Researcher: The target is a RelE/ParE family toxin from a type II toxin-antitoxin system of an unclassified Marinobacterium.

Its sequence is: MKTYEINIRPTAELDTRNRYVQIYSESPENAKHWYRELISAIRTLEHLALRCPIAEEDAEFKLGIRHLVAGRYRVIYLTTDDSVEVLDIRHSRHTRRL

The starting minibinder, 92 residues long, is: MESLEEKLNKLAELMAKVLEENGYEIIETVEFPNGRKQFIIKPKGAPDSDRRPIKNLELFSKSMDLFDAVEKGKISPEEAAEIYKEEVKKNR

Predicted structure:
């Protein structure tokens, strides 16, 4: 089984950290739990990168953008031959503005 | 005896030194009350826009655990900084 190197786009890294800070202000325990689950999920892409489905966001562009569901979040990513680039981490659509 | 805020400030200073001494550049500091700080980092010499290893997120998570441990009195700032240093030096 192929092993992928996992990288993250700087904007996605910053958004993830900002979200952590927001959750932390309400509950440090919830922030830590959420963050650990998210990172653990992203790490699964080292071996499972091609098993996740093509994301709806790819419909017009056909670049092969995939997503991984991690609880209430979707990890949006692309693959190359040897790596994964995490492009964005999105809250579930049904809760994103509420 | 050091106050809690003094201990957390000291840990932040030690972590920044660990990062800088071990091949990272601090791009941005995220400020918390009572002197807690978190760092956004890149390898020295890398463009700010370059994609980053997922290890950066793992180091952020580890630093949060170490601030918690010092806040709870489980370890000293110096002990926390040594644990952080070992994590920073790991090749993953």
């Amino acid at each position: 089984m192929k092993t992928y190197e996992i990288n993250i786009r700087p904007t996605a890294e910053l958004d993830t950290r900002n979200r952590y800070v927001q959750i932390y202000s309400e509950s440090p325990e919830n922030a830590k739990h959420w963050y650990r689950e998210l990172i653990s999920a992203i790490r699964t892409l080292e071996h499972l990168a091609l098993r996740c489905p093509i994301a709806e966001e790819d419909a017009e562009f056909k670049l092969g953008i995939r997503h991984l569901v991690a609880g209430r979040y979707r990890v949006i990513y692309l693959t190359t031959d040897d790596s994964v680039e995490v492009l964005d981490i999105r809250h579930s659509r049904h809760t994103r503005r509420l | 005896m050091e106050s809690l805020e003094e201990k957390l400030n000291k840990l932040a200073e030690l972590m920044a030194k660990v990062l800088e001494e071990n091949g990272y550049e601090i791009i941005e500091t995220v400020e918390f009350p009572n002197g807690r700080k978190q760092f956004i980092i890149k390898p020295k010499g890398a463009p700010d826009s370059d994609r980053r290893p997922i290890k950066n997120l793992e180091l952020f998570s580890k630093s949060m655990d170490l601030f918690d441990a010092v806040e709870k009195g489980k370890i000293s700032p110096e002990e926390a900084a040594e644990i952080y240093k070992e994590e920073v030096k790991k090749n993953r």

What is the site like?

Modeller: It combines a strand edge, target Ile6 to Ile8, with a helical surface. There, target Tyr20, Tyr24, Tyr35, Ile39 and Ile42 offer packing, while Glu13, Arg17, Lys32, Arg36 and Arg43 supply charges. All structures and binding changes here are computed, not measured. Each round alters the baseline, the best design so far.

Researcher: What does Asn56Arg do in the binder's second helix?

Modeller: It is predicted to destabilize the complex. Asn56 only grazes target Glu13, whereas arginine forms a salt bridge with it. However, the binder shifts, and its Arg52 loses a backbone hydrogen bond to target Ile8 and packing against Pro10. Those losses may outweigh the gains.

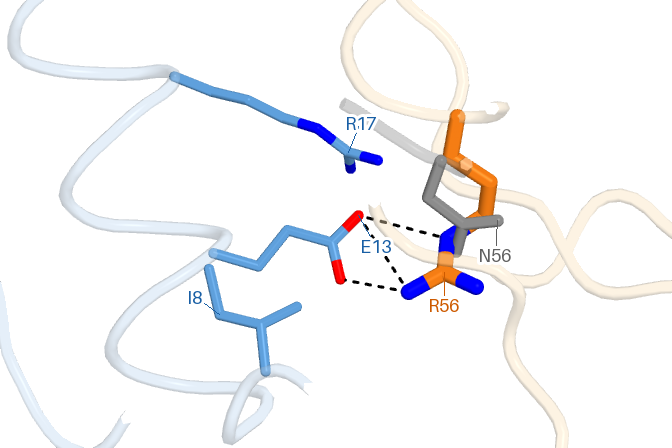
Asn56Arg near target Ile8, Glu13 and Arg17, with the old side chain gray, the new one orange and target residues blue. Only one of the repeated predictions is pictured each time, with dashes for its possible hydrogen bonds; the text follows the consensus of the predictions, so the two can differ.

Researcher: And Arg51Tyr with Arg52Ile, in the loop before that helix?

Modeller: The pair is predicted to be neutral and is not kept. Tyr51 reaches beyond target Asn7 to Ile8 and Arg9, and hydrogen-bonds to Glu85. Ile52 preserves the backbone bond to target Ile8 but gives up the salt bridge to Glu13, so the effects may cancel.

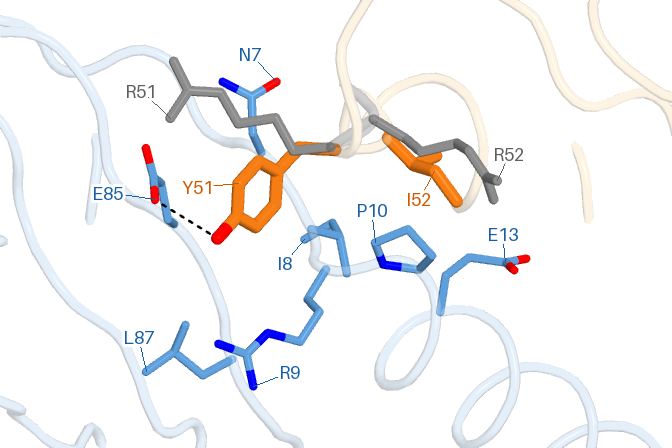
Arg51Tyr and Arg52Ile beside target Asn7 to Pro10, Glu13 and Glu85.

Researcher: What about Arg36Val in the binder's second strand, with Met64Gln in its second helix?

Modeller: Predicted affinity is lower. Valine loses the hydrogen bond that binder Arg36 makes to target Tyr24. Gln64 still lies against target Tyr20, but offers the ring a more polar partner than methionine. Either replacement could be responsible.

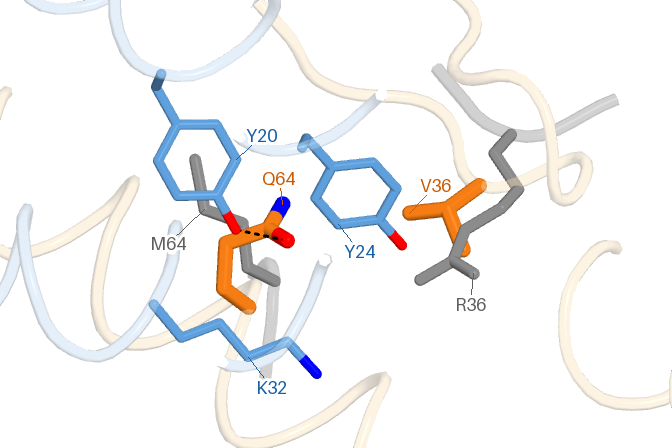
Arg36Val and Met64Gln with target Tyr20, Tyr24 and Lys32.

Researcher: How do Glu58Asn and Asp65Asn fare in the second helix?

Modeller: They are predicted to be strongly deleterious. In the baseline, Glu58 pairs with target Arg43 and Asp65 with target Arg36. The variant cannot be placed reliably, so its contacts are unknown, but removing negative charge opposite these arginines is a plausible cause.

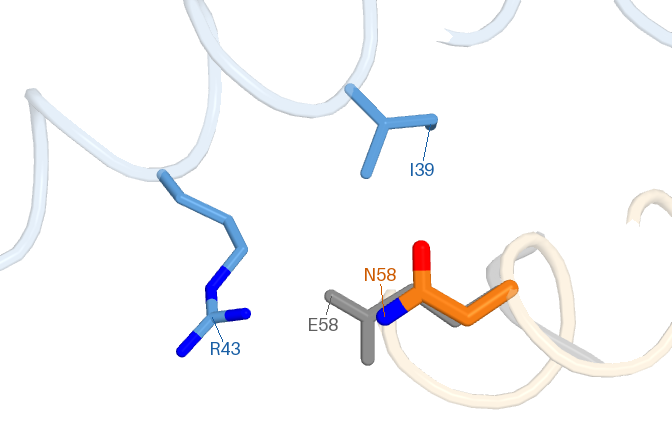
Glu58Asn with target Ile39 and Arg43.

Researcher: What happens with Ile54Lys, at the start of that helix?

Modeller: Predicted affinity falls. Ile54 nestles against target Ile6, Ile42 and Arg43, and its backbone hydrogen-bonds to that of Ile6. Lysine retains only a glancing contact with Ile6, probably because a charged side chain suits this largely nonpolar patch poorly.

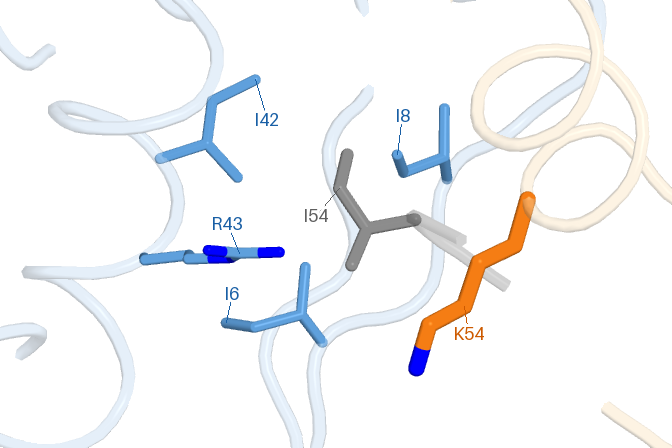
Ile54Lys among target Ile6, Ile8, Ile42 and Arg43.

Researcher: And Asn56Met with Leu57Phe, just along the helix?

Modeller: This round is predicted to stabilize the complex, and both replacements enter the baseline. Leu57 rests on target Tyr35 and Ile39; the larger phenylalanine also reaches Ile8, Glu13 and Thr16. Met56 makes no lasting target contact, so the ring is the likelier contributor, though neither replacement is assessed alone.

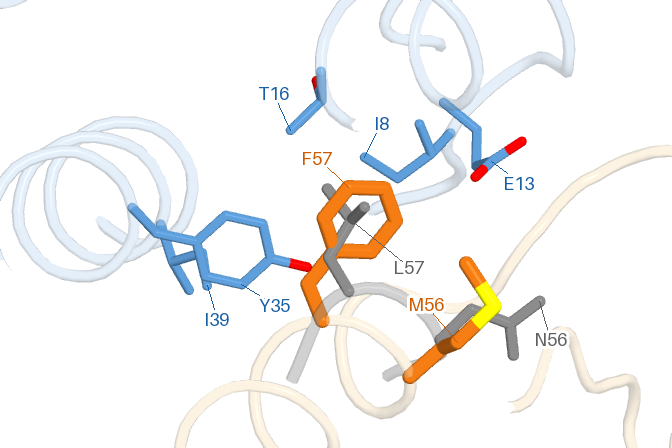
Asn56Met and Leu57Phe with target Ile8, Glu13, Thr16, Tyr35 and Ile39.

Researcher: What do Glu28Val and Ile40Val do in the binder's first and second strands?

Modeller: They are predicted to be deleterious. Val40 packs against target Arg17, which Ile40 only brushes in this baseline, but Val28 cannot make the glutamate's salt bridge to that arginine. The packing apparently does not compensate.

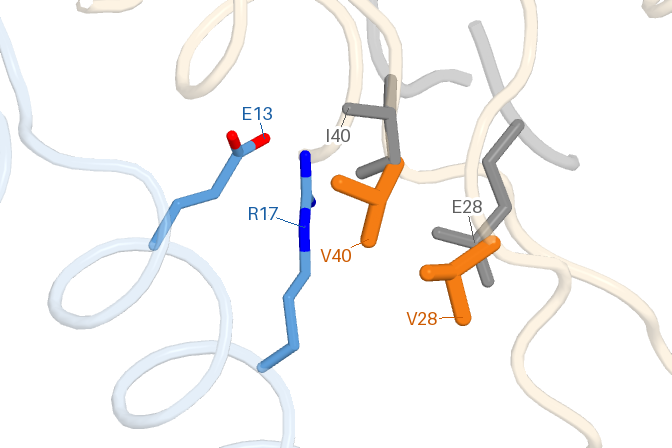
Glu28Val and Ile40Val near target Glu13 and Arg17.

Researcher: What about Ser61Glu in the second helix?

Modeller: Predicted affinity is lower. Glutamate keeps serine's contact with target Tyr35 and adds a salt bridge to target Arg36. These contacts look favorable and do not explain the result.

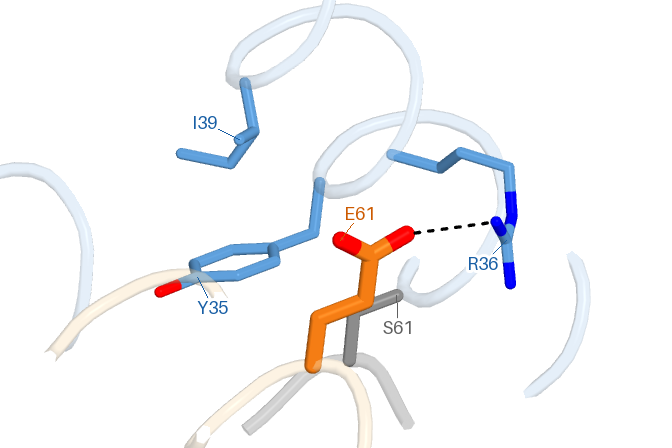
Ser61Glu beside target Tyr35, Arg36 and Ile39.

Researcher: Back in the loop, how does Arg51Ala fare?

Modeller: Predicted affinity is higher, and Ala51 is carried forward. In the preceding baseline, Arg51 touches target Asn7 and forms a salt bridge with Glu85; alanine keeps only the Asn7 contact. The contacts offer no clear reason, though holding a long, flexible arginine in place may cost more than its bridge returns.

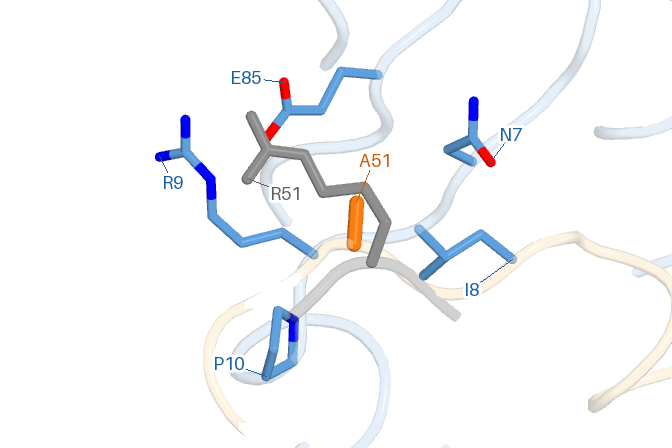
Arg51Ala with target Asn7 to Pro10 and Glu85.

Researcher: And Glu58Asp with Asp65Gln, in the second helix?

Modeller: They are predicted to destabilize the complex greatly. Asp58 keeps the charge but is shorter, and the salt bridge to target Arg43 dwindles to a marginal contact. Gln65 loses the bridges to target Lys32 and Arg36, and some neighboring packing disappears. Both reach and charge may matter.

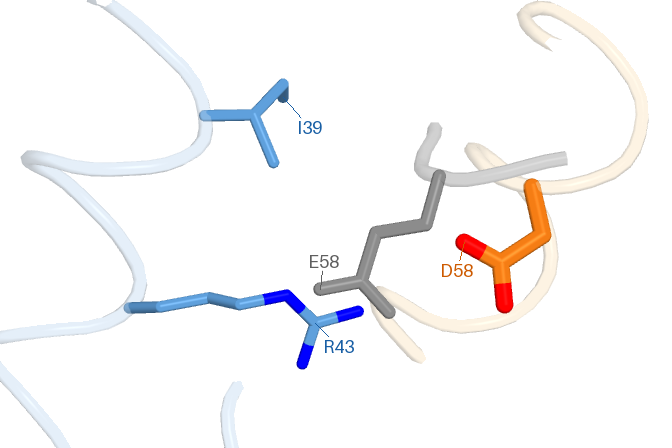
Glu58Asp with target Ile39 and Arg43.

Researcher: What follows from Ile41Trp in the second strand, together with Ile54Leu?

Modeller: Predicted affinity is much lower. Ile41 skims target Glu13, and tryptophan finds no stable partner on the target. Leu54 loses the backbone bond to target Ile6 and packing against Ile8 and Ile42. Leucine's different branching may fit poorly, but the bulky tryptophan could also contribute.

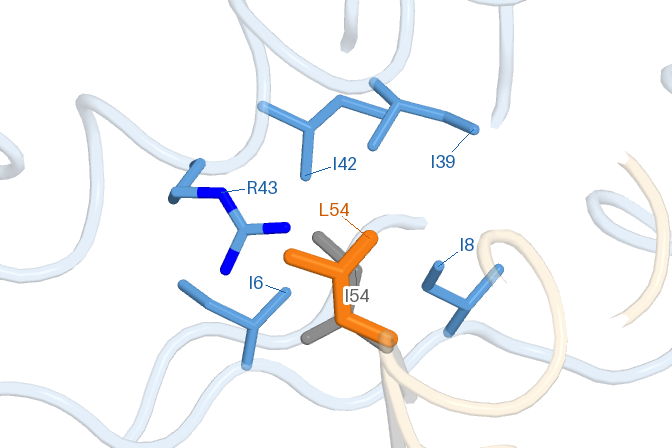
Ile54Leu among target Ile6, Ile8, Ile39, Ile42 and Arg43.

Researcher: Suppose Ile54Leu comes with Phe57Ile instead?

Modeller: That is predicted to be strongly deleterious too. Here Leu54 retains isoleucine's contacts, while Ile57 loses the ring's packing against target Thr16, Tyr35 and Ile39. This suggests the ring matters, although leucine, present in both rounds, may share the blame.

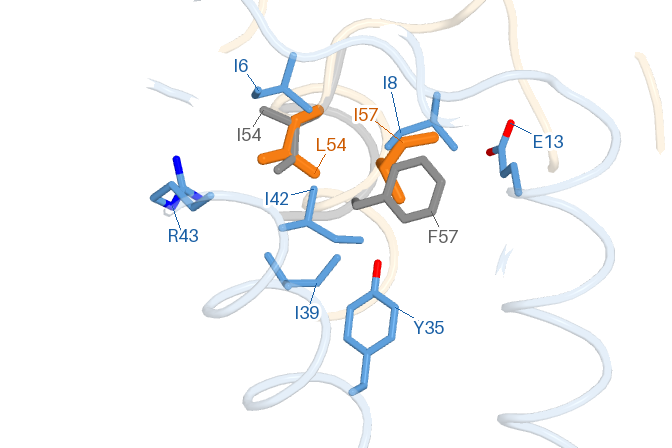
Ile54Leu and Phe57Ile with target Ile6, Ile8, Glu13, Tyr35 and Ile39.

Researcher: How about Ser61Asp and Asp65Glu, further along that helix?

Modeller: Predicted affinity drops sharply. In the baseline, Ser61 touches target Tyr35 and hydrogen-bonds to target Arg36, while Asp65 pairs with target Lys32 and Arg36. The binder now shifts, and neither new residue holds a target contact. Negative charge alone seems insufficient without suitable geometry.

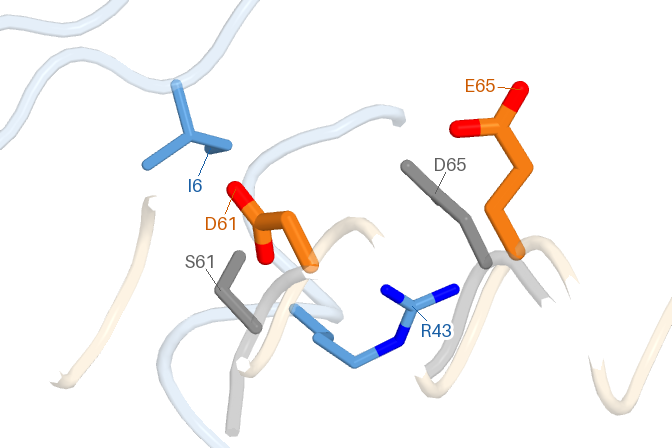
Ser61Asp and Asp65Glu, with the old binder laid onto the new pose and target Ile6 and Arg43 drawn.

Researcher: What does Ile54Met do by itself?

Modeller: It is predicted to destabilize the complex. Methionine keeps the backbone bond and most packing but misses target Ile8, and binder Phe57 stops packing against target Tyr35. The patch appears to prefer isoleucine's compact, branched shape.

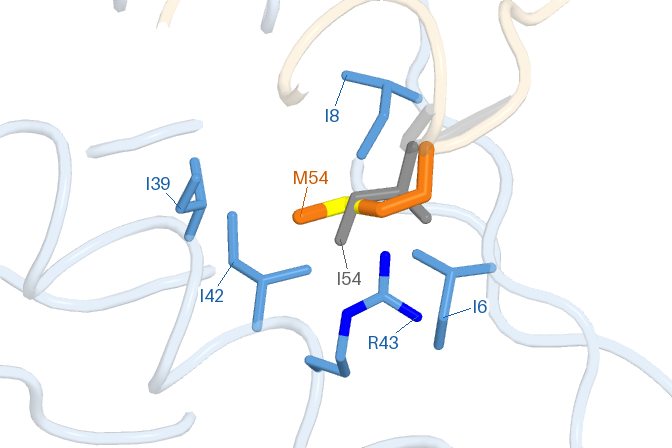
Ile54Met among target Ile6, Ile8, Ile39, Ile42 and Arg43.

Researcher: And Glu28Gln in the first strand, with Pro53Gln in the loop?

Modeller: Predicted affinity is essentially unchanged, so the baseline stays. Gln28 trades the salt bridge to target Arg17 for a hydrogen bond and packing, which may be an adequate substitute. Gln53, like proline, scarcely meets the target strand. Binder Ile54 loses its backbone bond, while binder Gln38 gains a hydrogen bond to target Tyr20.

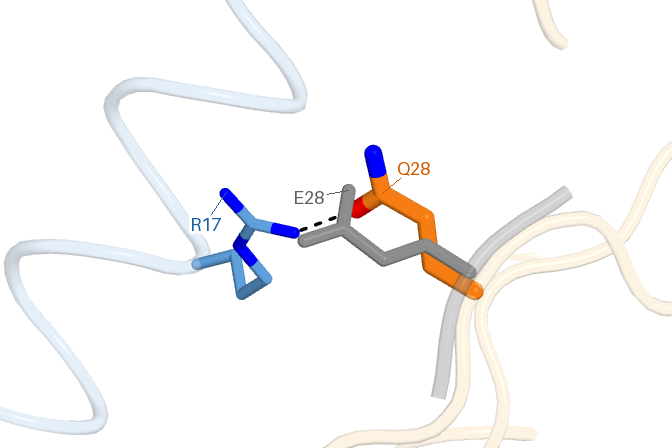
Glu28Gln beside target Arg17.

Researcher: What about Asn9Arg in the binder's first helix, with Ala51Ser in the loop?

Modeller: The pair is predicted to be beneficial and is kept. Ser51 retains alanine's contact with target Asn7, adds Ile8 and hydrogen-bonds to Glu85 while staying small. Binder position 9 has no persistent target contact before or after, so serine is the more evident explanation, though its effect is not isolated.

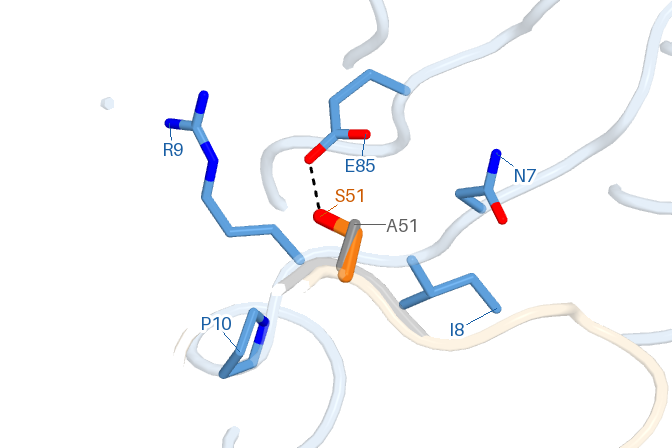
Ala51Ser with target Asn7 to Pro10 and Glu85.

Researcher: Which design is best overall?

Modeller: The one carrying Asn9Arg, Arg51Ser, Asn56Met and Leu57Phe. Its predicted affinity is much higher than the starting design's, and its interface is modelled with confidence.

Its sequence is: MESLEEKLRKLAELMAKVLEENGYEIIETVEFPNGRKQFIIKPKGAPDSDSRPIKMFELFSKSMDLFDAVEKGKISPEEAAEIYKEEVKKNR

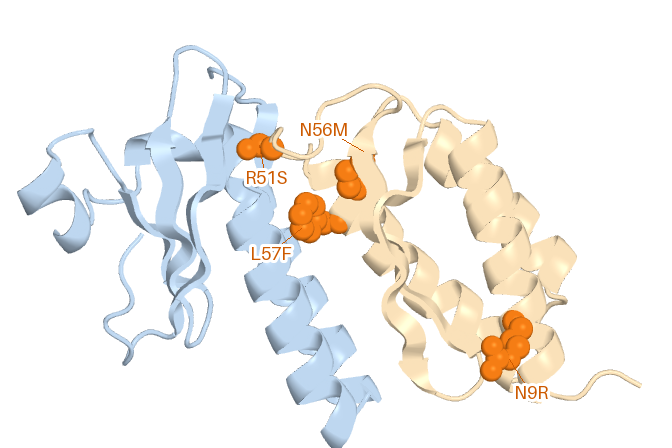
The whole final complex, target pale blue and binder pale orange, with side chains that differ from the start as orange spheres.

Researcher: What does this target want from a binder?

Modeller: The predictions favor a nonpolar center, with isoleucine at binder position 54 against the target's isoleucine cluster and phenylalanine at 57 spanning target Ile8, Tyr35 and Ile39. Alongside, the backbones of binder residues 52 and 54 pair with the target strand, and a small residue suits 51. Binder Phe32, Phe60 and Met64 cover the target's tyrosines.

Around that center, they favor binder Glu58 facing target Arg43, Asp65 facing target Arg36, a small serine at 61, and a polar partner for target Arg17 at 28. They argue against replacing Ile54, shrinking Phe57, putting arginine at 56 or an acid at 61, and neutralizing or resizing the acids at 58 and 65. An added salt bridge alone is no assurance of higher predicted affinity.